# A nanobody against a RelE/ParE family toxin

Target, a type II toxin-antitoxin system RelE/ParE family toxin from the PVC group: MKRKITFYETAEGASPVEKFLRKQTVQVRKAVAAGFMHIQNDTNPEHLFRKMTATDGLWEIRIKQGGNIFRLLCFFHGSELIVVASGFQKKTQKTPRQEIKTAEARKKDYFRRQAQ

Starting binder, a 124-residue nanobody (VHH): QVQLVESGGGLVQPGGSLRLSCAASGFTFSNYGMGWFRQDPGKEREFVAALNSRGSSTAYADSVKGRFTISRDNAKNTLYLQMNNPKPEDTAVYYCARGIGRQVFPDQYFYDYWGQGTQVTVSS

Structure prediction before any mutation:
Amino acid sequence: MKRKITFYETAEGASPVEKFLRKQTVQVRKAVAAGFMHIQNDTNPEHLFRKMTATDGLWEIRIKQGGNIFRLLCFFHGSELIVVASGFQKKTQKTPRQEIKTAEARKKDYFRRQAQ
Amino acid sequence: QVQLVESGGGLVQPGGSLRLSCAASGFTFSNYGMGWFRQDPGKEREFVAALNSRGSSTAYADSVKGRFTISRDNAKNTLYLQMNNPKPEDTAVYYCARGIGRQVFPDQYFYDYWGQGTQVTVSS
Repeated sequence: MKRKITFYETAEGASPVEKFLRKQTVQVRKAVAAGFMHIQNDTNPEHLFRKMTATDGLWEIRIKQGGNIFRLLCFFHGSELIVVASGFQKKTQKTPRQEIKTAEARKKDYFRRQAQ
Repeated sequence: QVQLVESGGGLVQPGGSLRLSCAASGFTFSNYGMGWFRQDPGKEREFVAALNSRGSSTAYADSVKGRFTISRDNAKNTLYLQMNNPKPEDTAVYYCARGIGRQVFPDQYFYDYWGQGTQVTVSS
């Protein structure tokens, strides 16, 4: 296992990604977990886990299940820790600007609190 | 290295009680959500209960709600499952598992380390 995935939490201890995933079916959660396993072992196809251009170091995990695409935005903490900042479901290929802004704000909050 | 060691299993009569323990070592216990799972002979492993890293949020399988209570003592690095009013259907090997993060995970797919299991047998 080359990398570890974890979830961002707010200062109050809430996890937006946990909330997002709990709203999904068990089939979607299983597919997400399988994608995480591939990413952690560095055995993922490129389209599953990609660095996003024109962002503040965000990466995207794309999970296809049941004709739907589920997207998780994440960032690295060092070289071996991946912090998942947000999850959403959109039918378009392009990640909405608002989702990028949300994930970047969570990345800033994460590192600000790590420095404390 | 991460180790999870279950104990407290055994034979119990219906309507009695049993408390399972899971001693955790090799990681910062208070940083992880934890869960209990069980496996019937010849069947797939099933979710029983989970709680977040602080013990403030929990989830239970419908089949055990009101009868089982998950808890943790972060000072002792120990996870518990209090089994009240057990039924013959609760007979299984019970496994302690560490979640990949601080959160509650009701699906086995989000657990990265597992104990050896402890047998619980509820007499019929």

The site combined target strand residues (Lys4 to Phe7, Leu81) with a helical surface that was partly charged (Glu18, Arg22, Arg29, Lys30) and partly hydrophobic (Leu21, Val26, Ala33, Phe36, Met37). The starting nanobody met it through CDR3: Ile100, Phe105 and Phe110 covered hydrophobic surface, Gln103 hydrogen-bonded to target Glu9, and Asp107 and Asp112 formed salt bridges with target Arg29 and Lys4.

All structures and binding outcomes here were computed, and none was tested experimentally. Numbering is sequential along each chain rather than by an antibody scheme; residues numbered 98 and above are the binder's, and lower numbers are the target's unless stated. Each trial was compared with the reference, the best design up to that point.

## CDR3 between the strand and the helices

Trial 1. Variant Gln103His/Phe105Val was annotated as strongly affinity-lowering in the prediction. His103 kept the hydrogen bond to target Glu9 and the contact with Glu18, but lost glutamine's contacts with Phe7 and Ser15. Val105 only grazed Phe7 and Arg29, where phenylalanine had rested against Phe7. Both mutations thus uncovered the same target ring, a plausible cause of the loss.

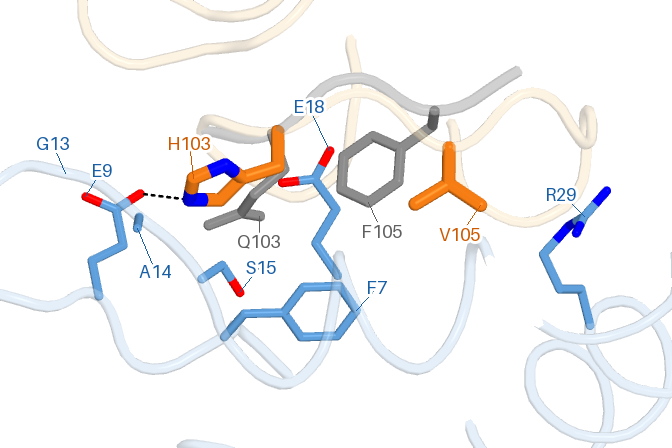
Gln103His/Phe105Val near target Phe7, Glu9, Ser15 and Glu18, with old side chains in gray, new ones in orange and target residues in blue. Each close-up shows one of several predicted models, with close polar atoms joined by dashes; the text counts only contacts that most of the models share.

Trial 2. Edited by Gln103His/Asp107Val, the binder was predicted to bind much less strongly. The variant could not be placed reliably, so its contacts were unknown. Valine could not have kept Asp107's salt bridge to target Arg29, though the histidine may also have contributed.

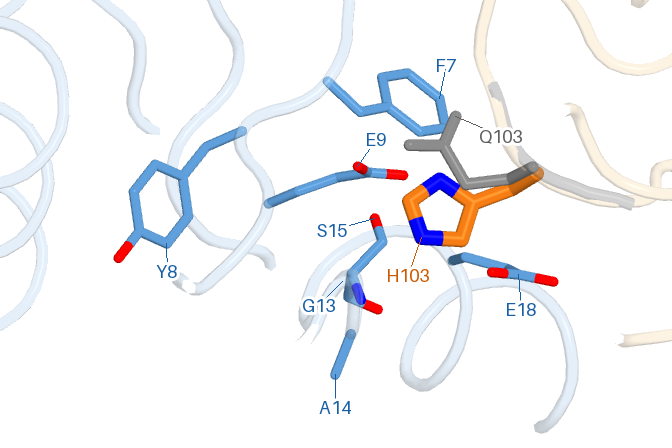
Gln103His near target Phe7, Glu9, Ser15 and Glu18, with the variant laid onto the reference pose.

Trial 3. Ile100Phe gave a likely better binder than the reference, by prediction. Phe100 retained the backbone hydrogen bond to target Lys4 and the contact with Phe36, and also reached Ile5 and Phe7. Nearby, Val104 gained a backbone hydrogen bond to Arg22, and Phe105 settled against Glu18 and Leu21. In this pose the larger ring seemed to fill the hydrophobic space more completely. The variant became the reference.

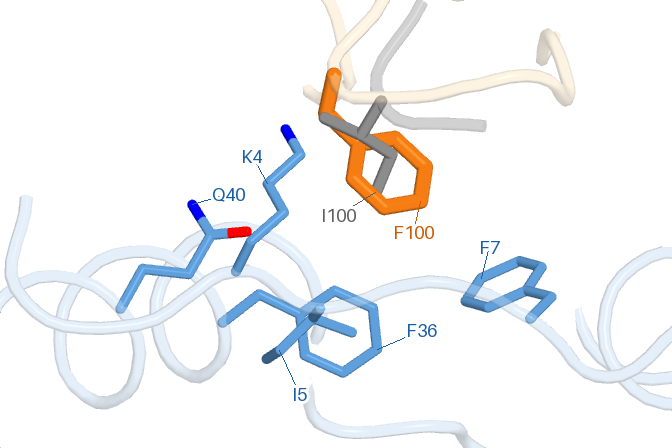
Ile100Phe among target Lys4, Ile5, Phe7 and Phe36.

## The loop over Glu18, Arg22 and Arg29

Trial 4. Introducing Pro106Trp sharply decreased the predicted affinity. Proline had only brushed target Arg29, whereas tryptophan lay against Arg22. Gln103 gained a hydrogen bond to the Phe7 backbone, but Gln103 and Phe105 both left Glu18, and Val104 lost its bond to Arg22. With these neighbours, the indole apparently displaced more than it supplied.

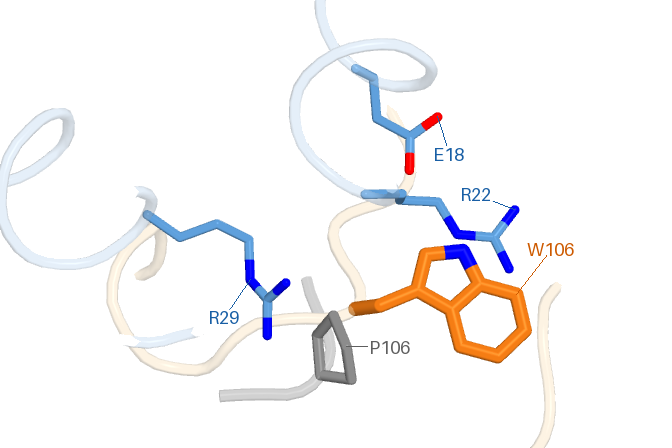
Pro106Trp beside target Glu18, Arg22 and Arg29.

Trial 5. Variant Asp107Gly was classed as strongly affinity-lowering in the model. Aspartate had touched target Val26 and paired with Arg29; glycine made no lasting contact, and Phe105 came away from Arg22 and Arg29. This single mutation suggested that the aspartate both met a positive charge and steadied the surrounding loop.

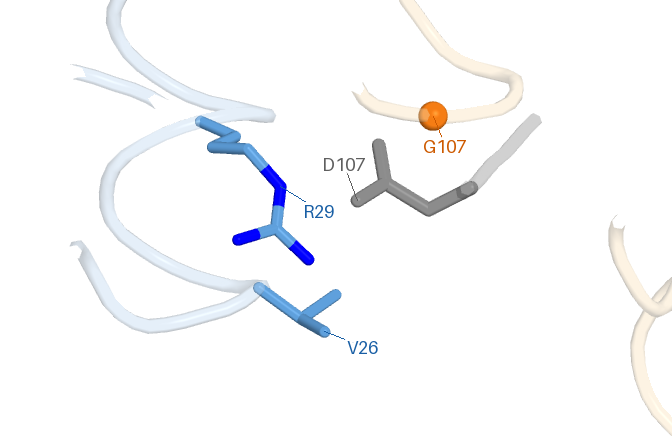
Asp107Gly facing target Val26 and Arg29.

Trial 6. With Arg102Lys/Phe105Pro, the binder was expected to bind less strongly. Lys102 formed a salt bridge and a backbone hydrogen bond with target Glu9, which arginine had scarcely reached. Pro105 stayed against Glu18, Leu21 and Arg29 but gave up Phe7 and Arg22. Phe100 and Gln103 also lost their hydrogen bonds to Lys4 and Glu9. The new charge pairs, including Asp112 with Lys4, apparently did not compensate.

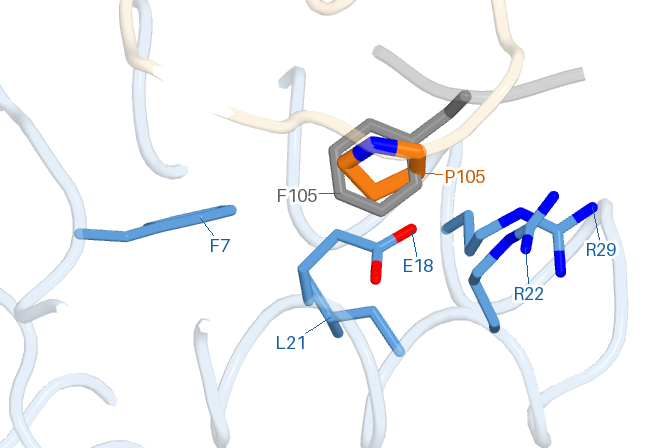
Phe105Pro among target Phe7, Glu18, Leu21, Arg22 and Arg29.

Trial 7. Val104Tyr/Asp107Trp was modelled as a far poorer binder than the reference. No dependable pose emerged. Val104 had bonded to target Arg22 through its backbone, and Asp107 had paired with Arg29. Added bulk and the missing charge were both possible causes.

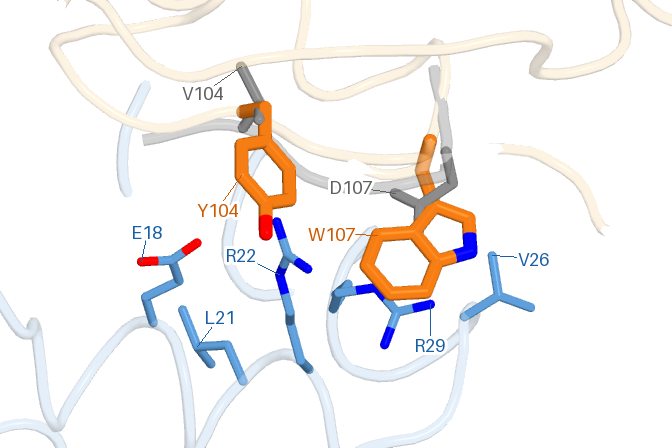
Val104Tyr/Asp107Trp near target Arg22, Val26 and Arg29, with the variant laid onto the reference pose.

Trial 8. Introducing Val104Phe greatly decreased the computed affinity. The backbone hydrogen bond to target Arg22 survived, but the ring found no contact of its own. Phe100 lost its bond to Lys4, and Gln103 lost Phe7 and Glu9, despite gains that included an Arg102 salt bridge to Glu9. Bulk at 104 seemed to rearrange the loop without adding useful surface.

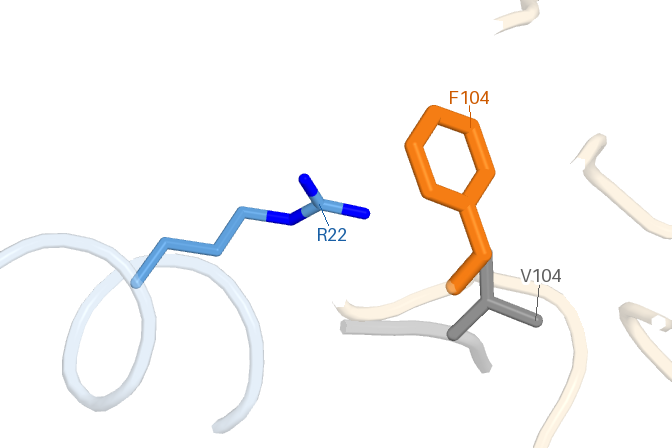
Val104Phe next to target Arg22.

Trial 9. Variant Gln103Met/Phe105Glu was annotated as strongly affinity-lowering by prediction, and its pose shifted. Met103 lay against target Arg22, abandoning glutamine's contacts with Phe7, Glu9, Ser15 and Glu18. Glu105 formed a salt bridge with Arg29 in place of phenylalanine's broad coverage from Phe7 across the helical surface. Backbone bonds to Lys4 and Arg22 also disappeared. An extra charge pair was probably a poor exchange for these losses.

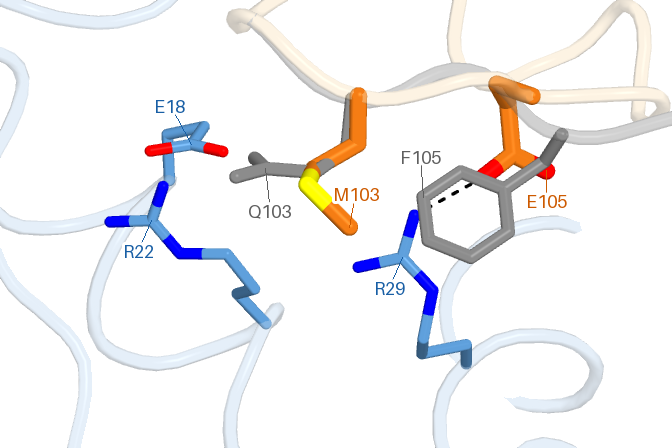
Gln103Met/Phe105Glu near target Glu18, Arg22 and Arg29, with the old binder laid onto the new pose.

## The strand edge and the Phe36 patch

Trial 10. Edited by Gly101Ser/Arg102Tyr/Pro106Trp/Phe110Leu, the binder was predicted to bind more strongly, in a shifted pose. Ser101 hydrogen-bonded to the backbone of target Ile5, where glycine had made no stable contact. Tyr102 lay against Thr6, replacing arginine's marginal contact with Glu9, and Gln103 bonded to Thr6 as well. Trp106 spread across Glu18, Arg22 and Arg29, whose long side chains offer a surface for a flat ring. Leu110 kept Ala33 and Phe36, exchanging Arg29 and Val32 for Phe7. Phe100 lost its bond to Lys4 but reached Met37 and Gln40.

No single mutation could take the credit. Since Pro106Trp alone had been unfavorable, its value seemed to depend on the accompanying changes. All four were carried into the new reference.

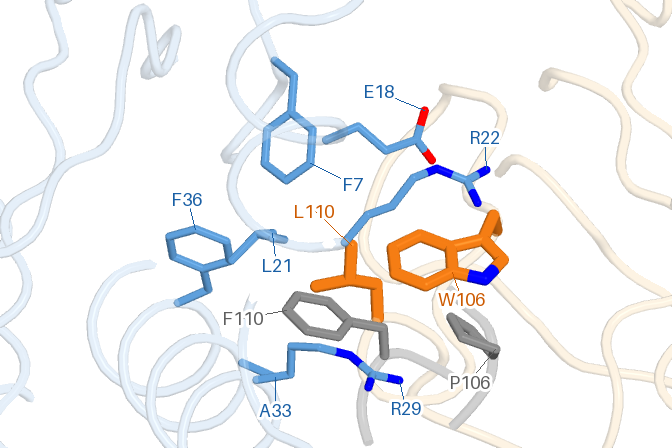
Pro106Trp and Phe110Leu against target Phe7, Glu18, Arg22, Arg29, Ala33 and Phe36.

Trial 11. Phe100Ile/Tyr102Phe was computed to be a likely better binder than the reference. Ile100 kept target Phe36 and Met37 but gave up Ile5, Phe7 and Gln40, including a backbone hydrogen bond to the last. Phe102 rested on Thr6 as tyrosine had. These contacts did not explain the gain. The shifted pose may have removed the advantage of a ring at 100, or losing the hydroxyl at 102 may have helped. This variant became the reference.

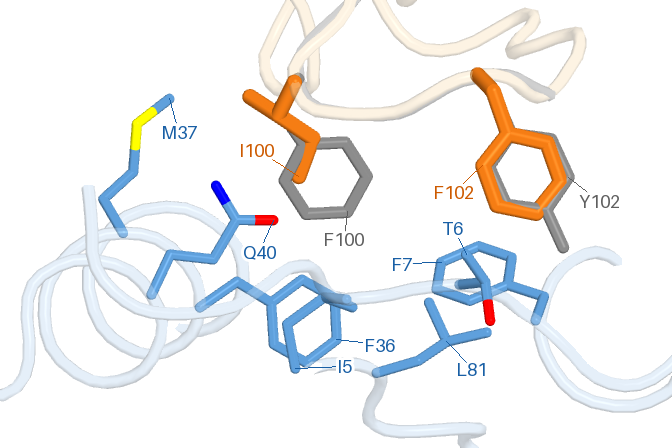
Phe100Ile/Tyr102Phe near target Thr6, Phe7, Phe36, Met37 and Gln40.

Trial 12. Introducing Ser101Asn decreased the predicted affinity. Asparagine preserved the hydrogen bond to the target Ile5 backbone and added contact with Thr6. However, Ile100 came off Phe36, Trp106 off Leu21 and Leu110 off Ala33. The longer side chain may have nudged the loop away from the hydrophobic surface.

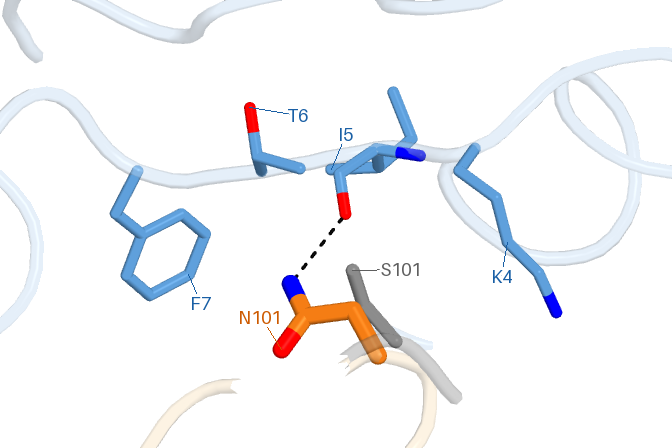
Ser101Asn beside target Lys4, Ile5, Thr6 and Phe7.

Trial 13. Variant Ile100Lys/Phe105Ile was classed as strongly affinity-lowering in the model, which left its placement uncertain. Ile100 had covered target Phe36 and Met37, and Phe105 had covered Phe7. A charge would be costly to bury in that patch, though the loss of the ring at 105 could not be excluded as a cause.

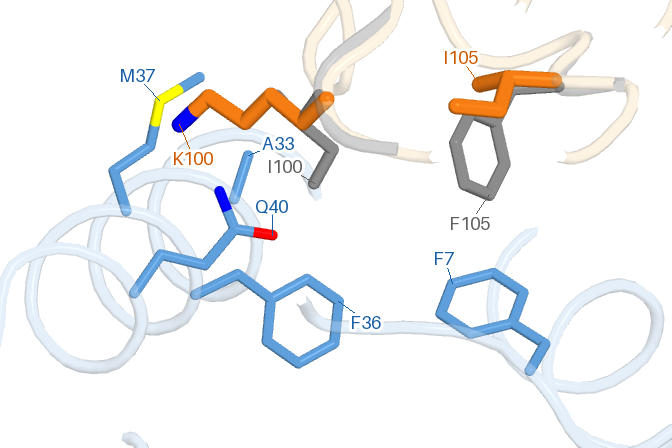
Ile100Lys/Phe105Ile near target Phe7, Phe36 and Met37, with the variant laid onto the reference pose.

Trial 14. With Ser101Pro/Tyr109Phe, the binder was expected to bind far less strongly. Phe109 kept tyrosine's contacts with target Val26, Arg29 and Lys30. Pro101 touched Lys4, Thr6 and Leu81 and made a backbone hydrogen bond to Thr6, but lost serine's bond to Ile5. Binder Tyr32, in CDR1, let go of Lys4, Arg98 came close to that like charge, and Ile100 left Phe36. The disturbance along the strand pointed toward the proline, without isolating it.

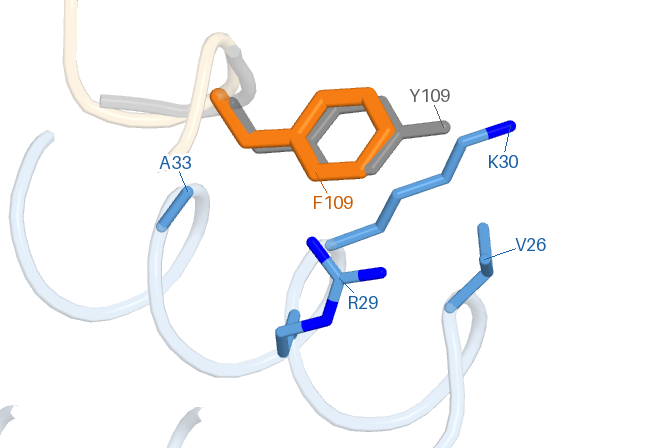
Tyr109Phe against target Val26, Arg29 and Lys30.

Trial 15. Phe102Tyr/Tyr111Trp was predicted to be a much poorer binder than the reference, with no trustworthy pose. Phe102 had lain on target Thr6, while Tyr111 had only skimmed Met37. Tyrosine at 102 had been accommodated in trial 10, making the larger ring at 111 the likelier suspect.

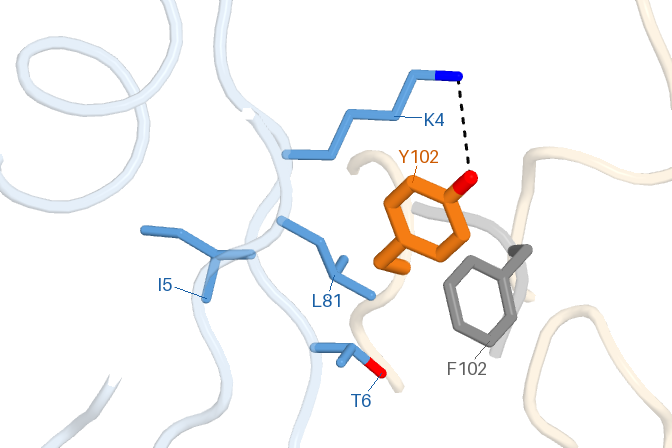
Phe102Tyr near target Lys4, Ile5, Thr6 and Leu81, with the variant laid onto the reference pose.

## Aromatic positions along the helices and strand

Trial 16. Introducing Trp106Leu/Tyr109Trp greatly decreased the modelled affinity. Trp109 touched the same target residues as tyrosine. Leu106 kept Glu18 and gained a backbone hydrogen bond to it, but no longer reached Leu21, Arg22 or Arg29. That lost coverage was the most visible cost, and a new Ile100 backbone bond to Gln40 did not offset it.

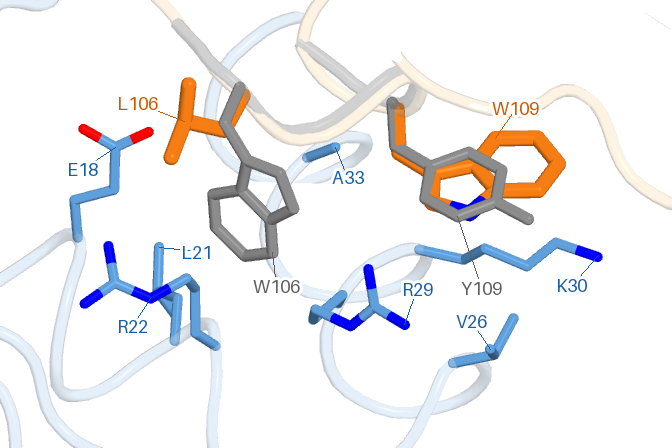
Trp106Leu/Tyr109Trp along target Glu18, Leu21, Arg22, Val26, Arg29 and Lys30.

Trial 17. Variant Trp106Phe was annotated as affinity-lowering in the prediction. Like leucine, phenylalanine touched and backbone-bonded to target Glu18 while losing Leu21, Arg22 and Arg29. This single mutation suggested that, in this pose, aromatic character alone was insufficient and the indole's reach mattered.

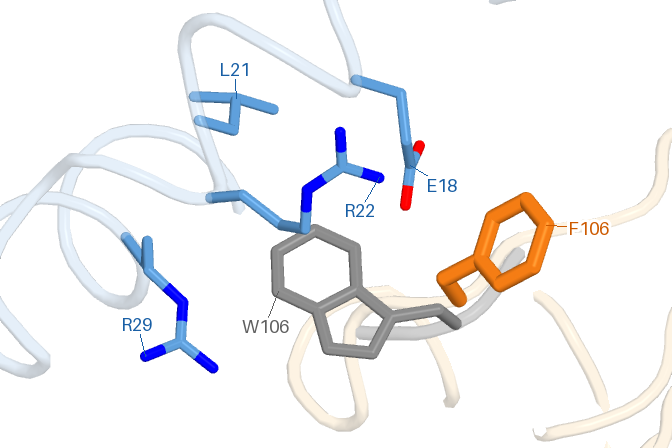
Trp106Phe beside target Glu18, Leu21, Arg22 and Arg29.

Trial 18. Edited by Gln103Phe/Tyr111Asp, the binder was predicted to bind much less strongly, and no pose could be assigned with confidence. Gln103 had lain along target Thr6 and Phe7 and hydrogen-bonded to the Phe7 backbone, which a phenyl side chain cannot do. Asp111 would also have put a charge near Met37. Either could have been responsible.

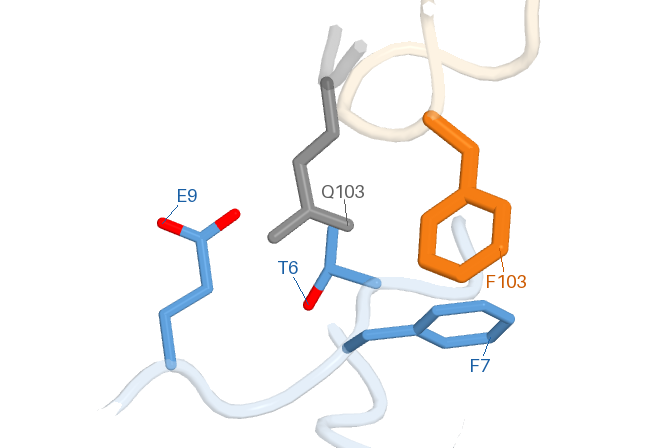
Gln103Phe near target Thr6, Phe7 and Glu9, with the variant laid onto the reference pose.

## What the target wants from a binder

The best design was that of trial 11, carrying Gly101Ser/Arg102Phe/Pro106Trp/Phe110Leu relative to the start, with isoleucine restored at 100. It was predicted to bind far better than the starting nanobody, through a confidently modelled interface.

Final sequence: QVQLVESGGGLVQPGGSLRLSCAASGFTFSNYGMGWFRQDPGKEREFVAALNSRGSSTAYADSVKGRFTISRDNAKNTLYLQMNNPKPEDTAVYYCARGISFQVFWDQYLYDYWGQGTQVTVSS

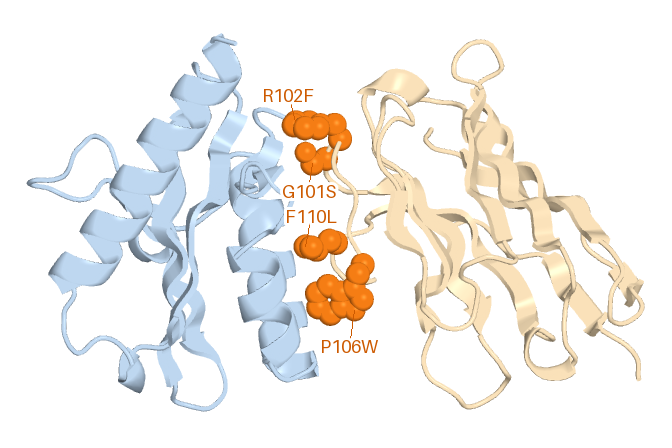
The final complex, with the target in pale blue, the binder in pale orange and side chains that differ from the start as orange spheres.

Along the target's strand, the predictions favored a small hydrogen-bonding serine at 101 for the Ile5 backbone, a ring at 102 over Thr6, and glutamine at 103 for the Phe7 backbone, with binder Tyr32 holding Lys4. Over Phe7, Ala33, Phe36 and Met37 they favored hydrophobic side chains: Ile100, Phe105 and Leu110, although the preferred size at 100 may have depended on the pose. On the charged helical surface they favored Asp107 paired with Arg29, Tyr109 along Val26 and Lys30, and a broad Trp106 spanning Glu18 to Arg29, the last only alongside the other changes that came with it.

Single mutations argued against removing Asp107, enlarging Val104 or Ser101, and shrinking Trp106 once it was seated. With less certainty, paired mutations argued against a charge at 100, proline at 101, and replacing Gln103, Phe105 or Tyr111. The predictions favored keeping the strand hydrogen bonds and hydrophobic coverage together, and a new salt bridge did not make up for disturbing them.